Interviewer: The target is a bacterial glyoxalase-like domain-containing protein, with this sequence: MTQVARRMGAVFVDRCSQSWIVRDPDGNFWILPSAADGWRRRQPYDADKSDHLEPVPAHYRTMLGLPF

The starting antibody Fv, numbered sequentially along each chain, is: VH: QVQLVQSGAEVKKPGESVKVSCKASGYISTSALFHWVRQAPGQGLEWMGWIRPVSGLTQYNEKFKGRVTITADKSTSTAYMELSSLRSEDTAVYYCARALLYLDYWGQGTTVTVSS VL: DIQMTQSPSSLSASVGDRVTITCKASQNVYKYLAWYQQKPGKAPKLLISSASSLQSGVPSRFSGSGSGTDFTLTISSLQPEDFATYFCQQYQEEPMTFGQGTKVEIK

The predicted pose of the binder on its target:
Amino acid sequence: MTQVARRMGAVFVDRCSQSWIVRDPDGNFWILPSAADGWRRRQPYDADKSDHLEPVPAHYRTMLGLPF
Amino acid sequence: QVQLVQSGAEVKKPGESVKVSCKASGYISTSALFHWVRQAPGQGLEWMGWIRPVSGLTQYNEKFKGRVTITADKSTSTAYMELSSLRSEDTAVYYCARALLYLDYWGQGTTVTVSS
Amino acid sequence: DIQMTQSPSSLSASVGDRVTITCKASQNVYKYLAWYQQKPGKAPKLLISSASSLQSGVPSRFSGSGSGTDFTLTISSLQPEDFATYFCQQYQEEPMTFGQGTKVEIK
Repeated sequence: MTQVARRMGAVFVDRCSQSWIVRDPDGNFWILPSAADGWRRRQPYDADKSDHLEPVPAHYRTMLGLPF
Repeated sequence: QVQLVQSGAEVKKPGESVKVSCKASGYISTSALFHWVRQAPGQGLEWMGWIRPVSGLTQYNEKFKGRVTITADKSTSTAYMELSSLRSEDTAVYYCARALLYLDYWGQGTTVTVSS
Repeated sequence: DIQMTQSPSSLSASVGDRVTITCKASQNVYKYLAWYQQKPGKAPKLLISSASSLQSGVPSRFSGSGSGTDFTLTISSLQPEDFATYFCQQYQEEPMTFGQGTKVEIK
């Protein structure tokens, strides 16, 4: 496992809120509002709700404009 | 409660273009994508591409890249798919779908017939 | 591109039968697989996401299993409204691709 792989984040869908959820490389969870600059406008997401998350394929990072 | 309503059937000649519309109504997240999927008669489903309305970002299946253009009007919750240089093998039902990930809301389909 | 191959292409069954449809991916798609039902003249309807997650409002007689390259849709007791064509679809990578379909007909 390289250091680059350790720093990769992940993308999820919260089916309850129909929202994009992002786990950053530091392990923090964020909910993205419905906006073109959603990452800049991100809000903390309650990680206790991780049972509602469906992981998505990695190629969605580009679509969401994630810095990682 | 979510509804996707597509424009009516089209009959075209080879070499022409077609533009299909898809209007979403009901409680659907504006974060969701519009996808376009087609189905030739008696055949399976073929993904054409998507647009993210909030950003205008698109992705296309390379099979259609150069012939397909997907656009959206966020203010009317409407997406459009234009397919140019039509051939007889483009005869199909064209569906729009909205989803964050997999295709959970579908339009009724638009039949496009290309014949000489 | 990832090829999706369904088996069988069609089958005949009676109300009450257990029906099993398989879907094989040409490459690992992990659990990024969906199942759809399509009735004649209608758009597809999503039944299952993430290989095994049943969508809201879908009857519990439908179930999905598998991961990687081999996936199964099962209908435990076929009902009259289940006669339709079923498609698997991978969303691991673009282009998203569908199986060729399995038509379930009344015997």

Designer: All structures and binding effects here are computed, and none has been tested experimentally.

Interviewer: What happens to binding if we go with heavy L103E?

Designer: It is predicted to get much weaker. Leu103, in CDR-H3, has no steady target contact, yet with glutamate the model finds no reliable docking. Perhaps the charge unsettles the loop; the contacts don't say.

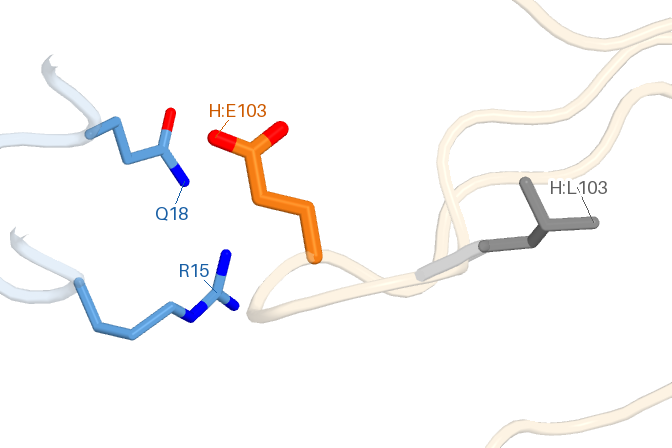
Heavy L103E overlaid on the earlier pose near target Arg15 and Gln18, with the old side chain gray, the new one orange and target residues blue. These views use one predicted model apiece and draw its polar contacts as dashes; only those that persist from model to model count as bonds in the text.

Interviewer: Is light E93N a stronger or weaker binder than the best design so far?

Designer: Neither, it's predicted to be on par. Glu93 in CDR-L3 only grazes target His59 and asparagine makes no lasting contact, so little seems at stake.

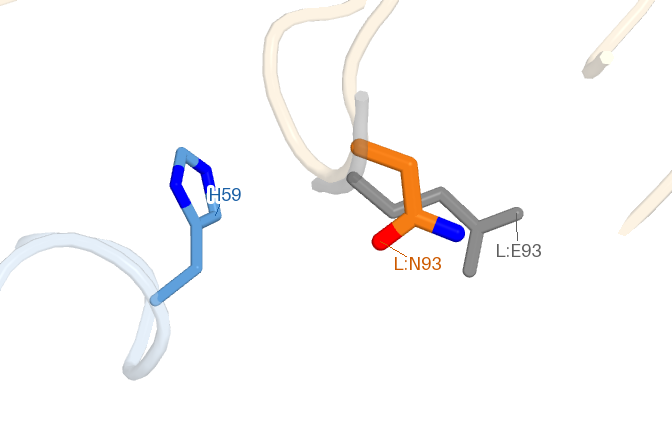
Light E93N beside target His59.

Interviewer: Compare heavy Y102W/light S50M with the best design so far: which binds more tightly?

Designer: The best design so far, by prediction. Heavy Tyr102 hydrogen-bonds to target Glu54; tryptophan lies against Glu54 and Arg15 without that bond. Light Ser50 brushes Glu54, while methionine reaches target Pro55. Either change could be responsible.

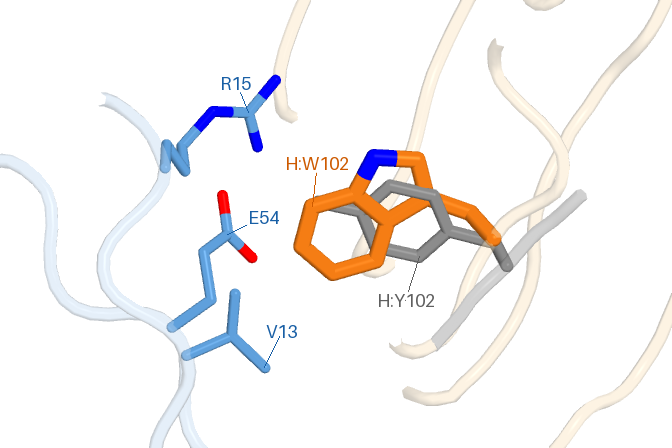
Heavy Y102W with target Val13, Arg15 and Glu54.

Interviewer: What happens with heavy R52L?

Designer: Predicted binding is roughly unchanged. Arg52 in CDR-H2 hydrogen-bonds to the target's Ala35 backbone and touches Met63. Leucine rests against both, and heavy Ser31 picks up a bond to Ala35, which may compensate.

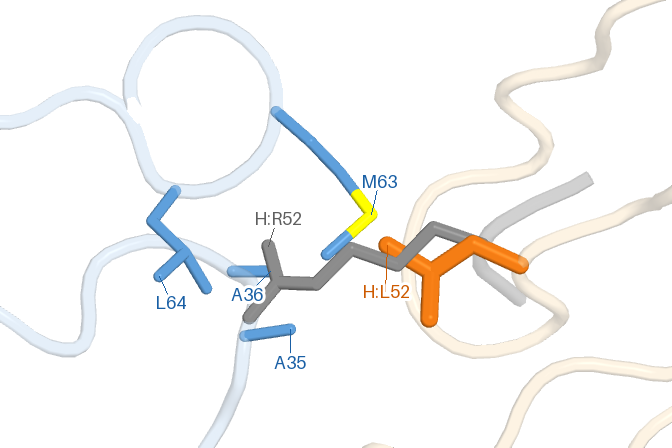
Heavy R52L with target Ala35, Ala36, Met63 and Leu64.

Interviewer: Is heavy Y27H/R52K stronger or weaker?

Designer: Much weaker in the prediction, with no dependable pose. Tyr27 has no steady target contact, and position 52 tolerates leucine, so the old contacts don't explain it. Tyr27 might support CDR-H1, but the changes aren't separated.

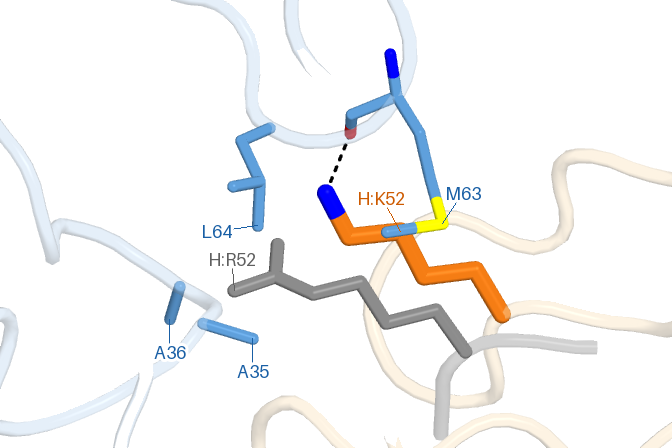
Heavy R52K with target Ala35, Ala36, Met63 and Leu64.

Interviewer: Which binds more tightly, light Y32L or the best design so far?

Designer: The model favors the best design so far. Tyr32 in CDR-L1 spans target Pro55, Val56 and Pro57. Leucine misses Val56, and light Tyr91 loses Pro57. A broad ring probably covers this proline-rich stretch better.

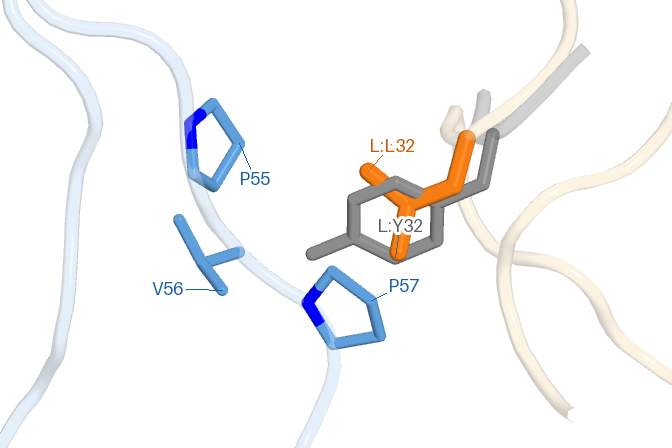
Light Y32L against target Pro55, Val56 and Pro57.

Interviewer: What if we go with heavy L100T/Y102R?

Designer: Predicted binding gets weaker. Leu100 sits against target Val13, Gln18, Ser19 and Trp20. Threonine keeps Val13 and Trp20 and bonds to the Gln18 backbone, while Arg102 forms a salt bridge with target Glu54. These polar gains may not repay the lost hydrophobic bulk.

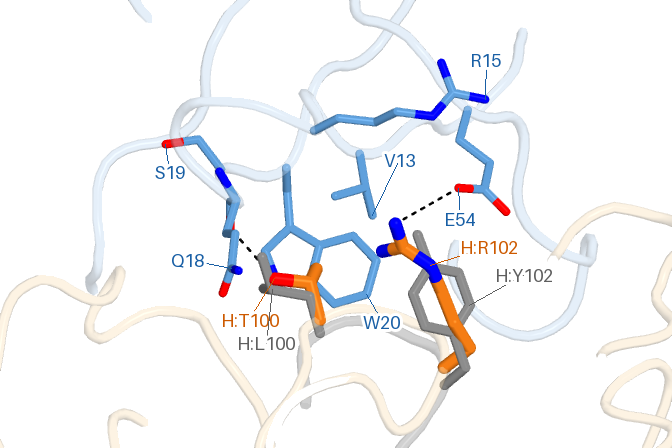
Heavy L100T/Y102R with target Val13, Arg15, Gln18, Ser19, Trp20 and Glu54.

Interviewer: Is heavy T30D stronger or weaker?

Designer: Neither, as modelled. Thr30 in CDR-H1 hydrogen-bonds to target Ser34, which aspartate only skims, and heavy Leu101 gains target Val13. That bond looks dispensable.

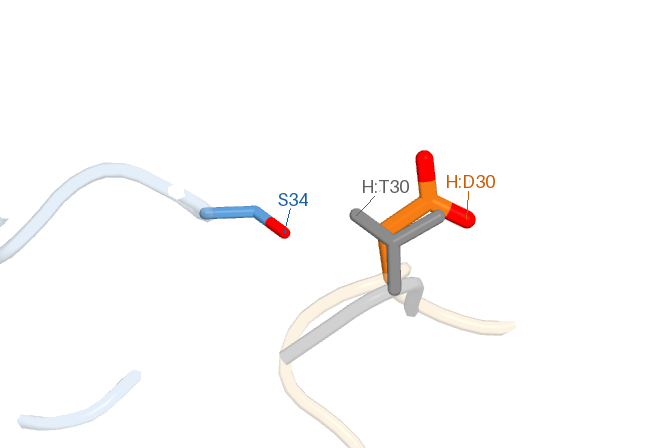
Heavy T30D beside target Ser34.

Interviewer: Compare heavy T30D/S31N with the best design so far: which binds more tightly?

Designer: The mutant is predicted to, and both changes carry forward. Ser31 bonds through its backbone to target Trp20 and Ser34. Asparagine nestles against both and hydrogen-bonds to the target's Gln18 backbone, while Asp30 again just skims Ser34. Since T30D alone is neutral, the longer reach of Asn31 probably makes the difference.

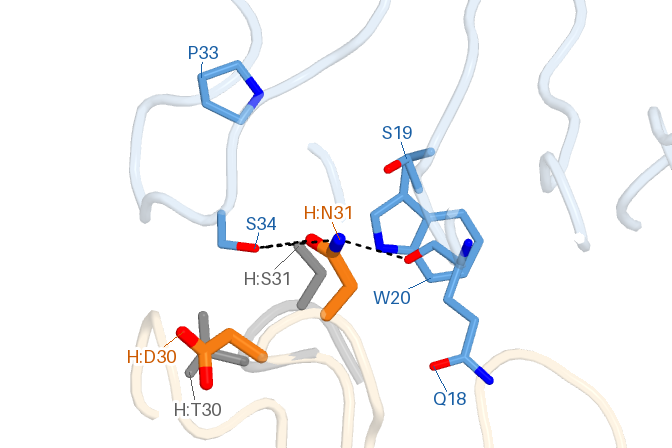
Heavy T30D/S31N with target Gln18, Ser19, Trp20, Pro33 and Ser34.

Interviewer: What happens with heavy Y102H/light Y32R?

Designer: Binding is expected to weaken. Heavy His102 keeps a bond to target Glu54 and adds one to Arg15. Light Arg32 bonds to the target's Val56 backbone but, of tyrosine's three packing partners, keeps only Pro57. That echoes light Y32L, though histidine may share the cost.

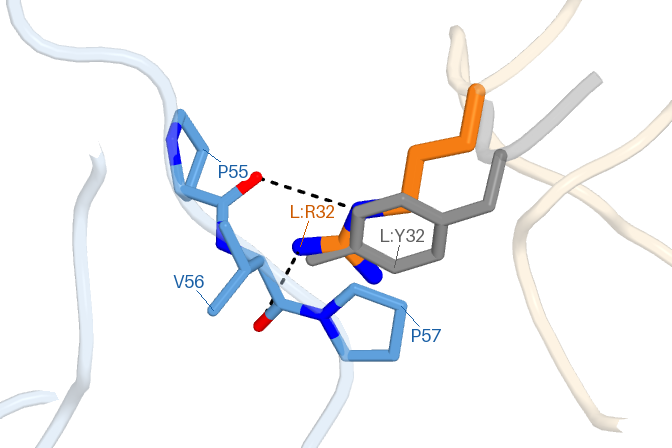
Light Y32R with target Pro55, Val56 and Pro57.

Interviewer: Is heavy S29A/Y102R stronger or weaker?

Designer: Weaker, by prediction. Alanine lacks the hydroxyl of Ser29 and loses the bond to the target's Gln18 backbone. Arg102 again replaces tyrosine's contacts with a salt bridge to target Glu54, and heavy Leu101 loses target Val13. Pairing charges evidently guarantees no gain, though neither change is isolated.

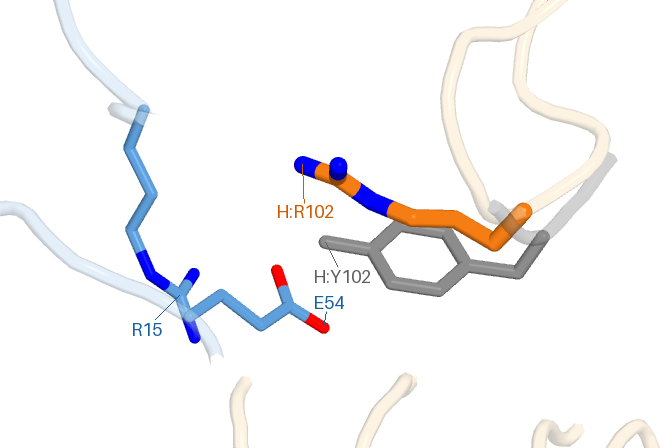
Heavy Y102R with target Arg15 and Glu54.

Interviewer: Which binds more tightly, heavy S29F/N31L or the best design so far?

Designer: The best design so far, in the model. Both old residues hydrogen-bond to the target's Gln18 backbone. Phe29 finds no steady partner, and Leu31 touches Gln18 and bonds through its backbone to target Ser34, but leaves Trp20. Nonpolar side chains cannot supply the lost bonds, which may explain it.

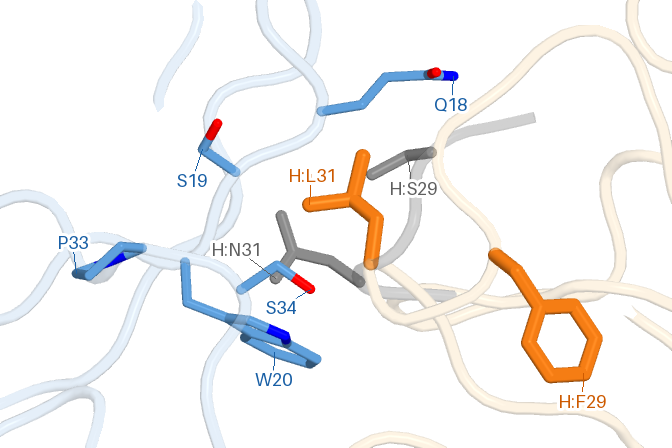
Heavy S29F/N31L with target Gln18, Ser19, Trp20, Pro33 and Ser34.

Interviewer: What happens with heavy N31I/L101F?

Designer: Predicted binding drops sharply. Ile31 stays against target Trp20 and Ser34 but loses the Gln18 bond. Leu101 touches target Val13, Glu54, Val56 and Tyr60; phenylalanine keeps only the last two, and heavy Leu100 loses Gln18. The ring may fit poorly, compounding the loss at 31.

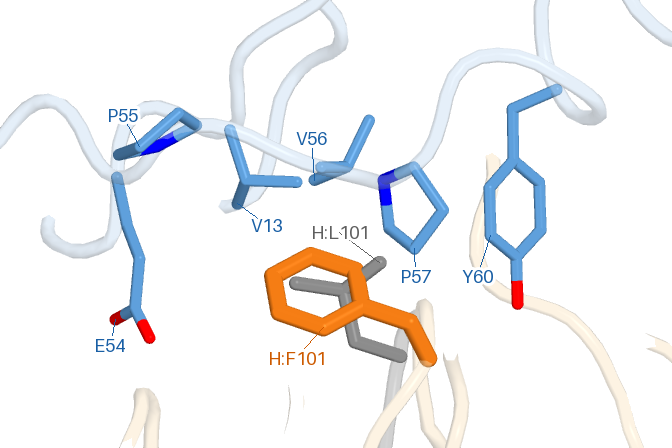
Heavy L101F with target Val13, Glu54, Pro55, Val56, Pro57 and Tyr60.

Interviewer: Is heavy L33F stronger or weaker?

Designer: Stronger, by prediction, so it joins the best design so far. Leu33 in CDR-H1 reaches only target Met63, whereas phenylalanine also meets Trp20 and Tyr60. The larger ring seems to fill space among these hydrophobic side chains.

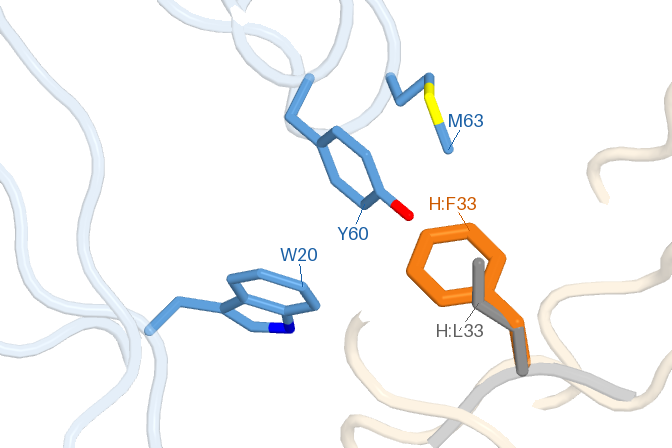
Heavy L33F with target Trp20, Tyr60 and Met63.

Interviewer: Compare heavy A99I/Y102F with the best design so far: which binds more tightly?

Designer: The mutant has the stronger predicted binding, and both changes stay. Without the hydroxyl, Phe102 leaves target Glu54 for Val13, Arg15 and Gln18. Heavy Phe33 trades target Tyr60 for Leu64, and heavy Ser29 loses its Gln18 bond, so that bond seems inessential. Neither alanine nor isoleucine at 99 contacts the target steadily, but isoleucine could shape CDR-H3, so the credit can't be divided.

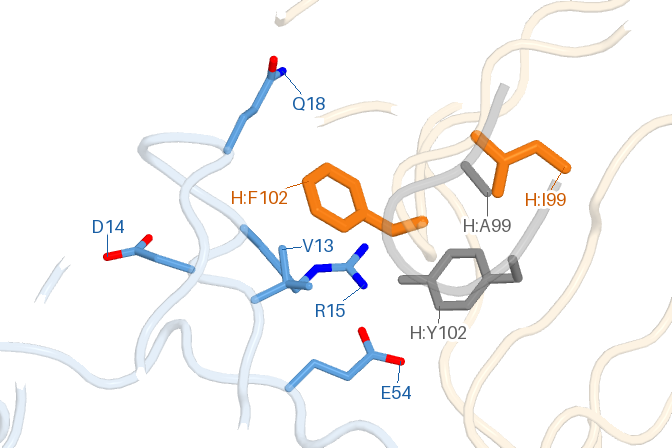
Heavy A99I/Y102F with target Val13, Asp14, Arg15, Gln18 and Glu54, the earlier binder overlaid on the new pose.

Interviewer: What happens with heavy F102Y/L103E?

Designer: Predicted binding gets much weaker. Tyr102 gives up target Gln18 and hydrogen-bonds to Arg15 and Glu54. Leu103 now leans on Gln18, and glutamate bonds to it instead, while heavy Leu101 loses target Val56. L103E is also very costly alone, making it the likelier cause.

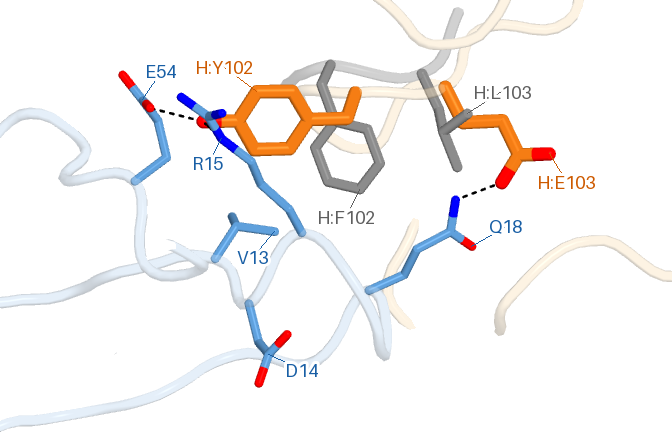
Heavy F102Y/L103E with target Val13, Asp14, Arg15, Gln18 and Glu54.

Interviewer: Is heavy S55T stronger or weaker?

Designer: Neither; the predictions are about level, so serine stays. Both residues rest on target Ala36 from CDR-H2. Heavy Arg52 loses its bond to target Ala35, and light Glu94 its bond to target His59, at little apparent cost.

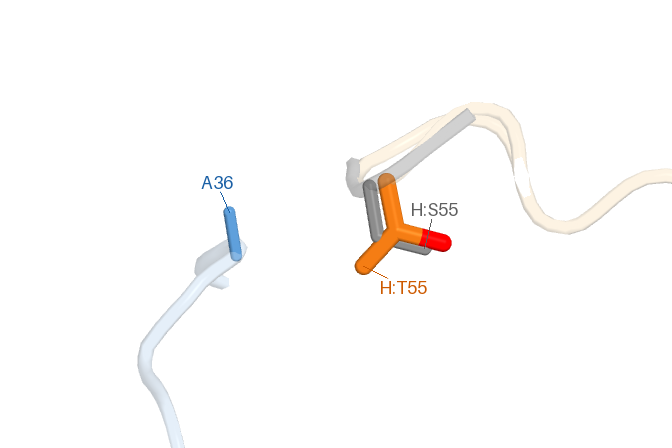
Heavy S55T beside target Ala36.

Interviewer: Which design is best overall?

Designer: The one with heavy T30D/S31N/L33F/A99I/Y102F and the original light chain. It has a confidently modelled interface and is predicted to bind far better than the start: VH: QVQLVQSGAEVKKPGESVKVSCKASGYISDNAFFHWVRQAPGQGLEWMGWIRPVSGLTQYNEKFKGRVTITADKSTSTAYMELSSLRSEDTAVYYCARILLFLDYWGQGTTVTVSS VL: DIQMTQSPSSLSASVGDRVTITCKASQNVYKYLAWYQQKPGKAPKLLISSASSLQSGVPSRFSGSGSGTDFTLTISSLQPEDFATYFCQQYQEEPMTFGQGTKVEIK

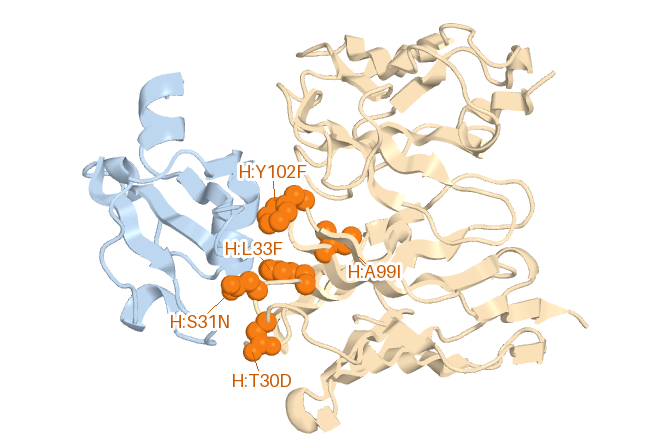
The final complex, with the target pale blue, the binder pale orange and side chains that differ from the start as orange spheres.

Interviewer: What does this target want from a binder?

Designer: The predictions favor hydrophobic coverage with a few well-placed polar groups. On the heavy chain, that means phenylalanine at 33 against target Trp20, Met63 and Leu64, and asparagine at 31 bonding to the target's Gln18 backbone. In CDR-H3, they favor leucines at 100, 101 and 103 and phenylalanine at 102, paired with isoleucine at 99, over the target surface around Val13 and Gln18.

On the light chain, they favor tyrosine at 32 over target Val56 and Pro57, while Ser49 and Ser50 supply hydrogen bonds to target Glu54. Heavy 30, 52 and 55 and light 93 each tolerate an alternative.

They argue against glutamate at heavy 103 and leucine at light 32. With less certainty, because the changes come in pairs, they also disfavor aliphatic residues at heavy 31, threonine at 100, phenylalanine at 101, arginine, histidine or tryptophan at 102, and the heavy Y27H/R52K combination. An extra hydrogen bond or salt bridge does not by itself mean better predicted binding.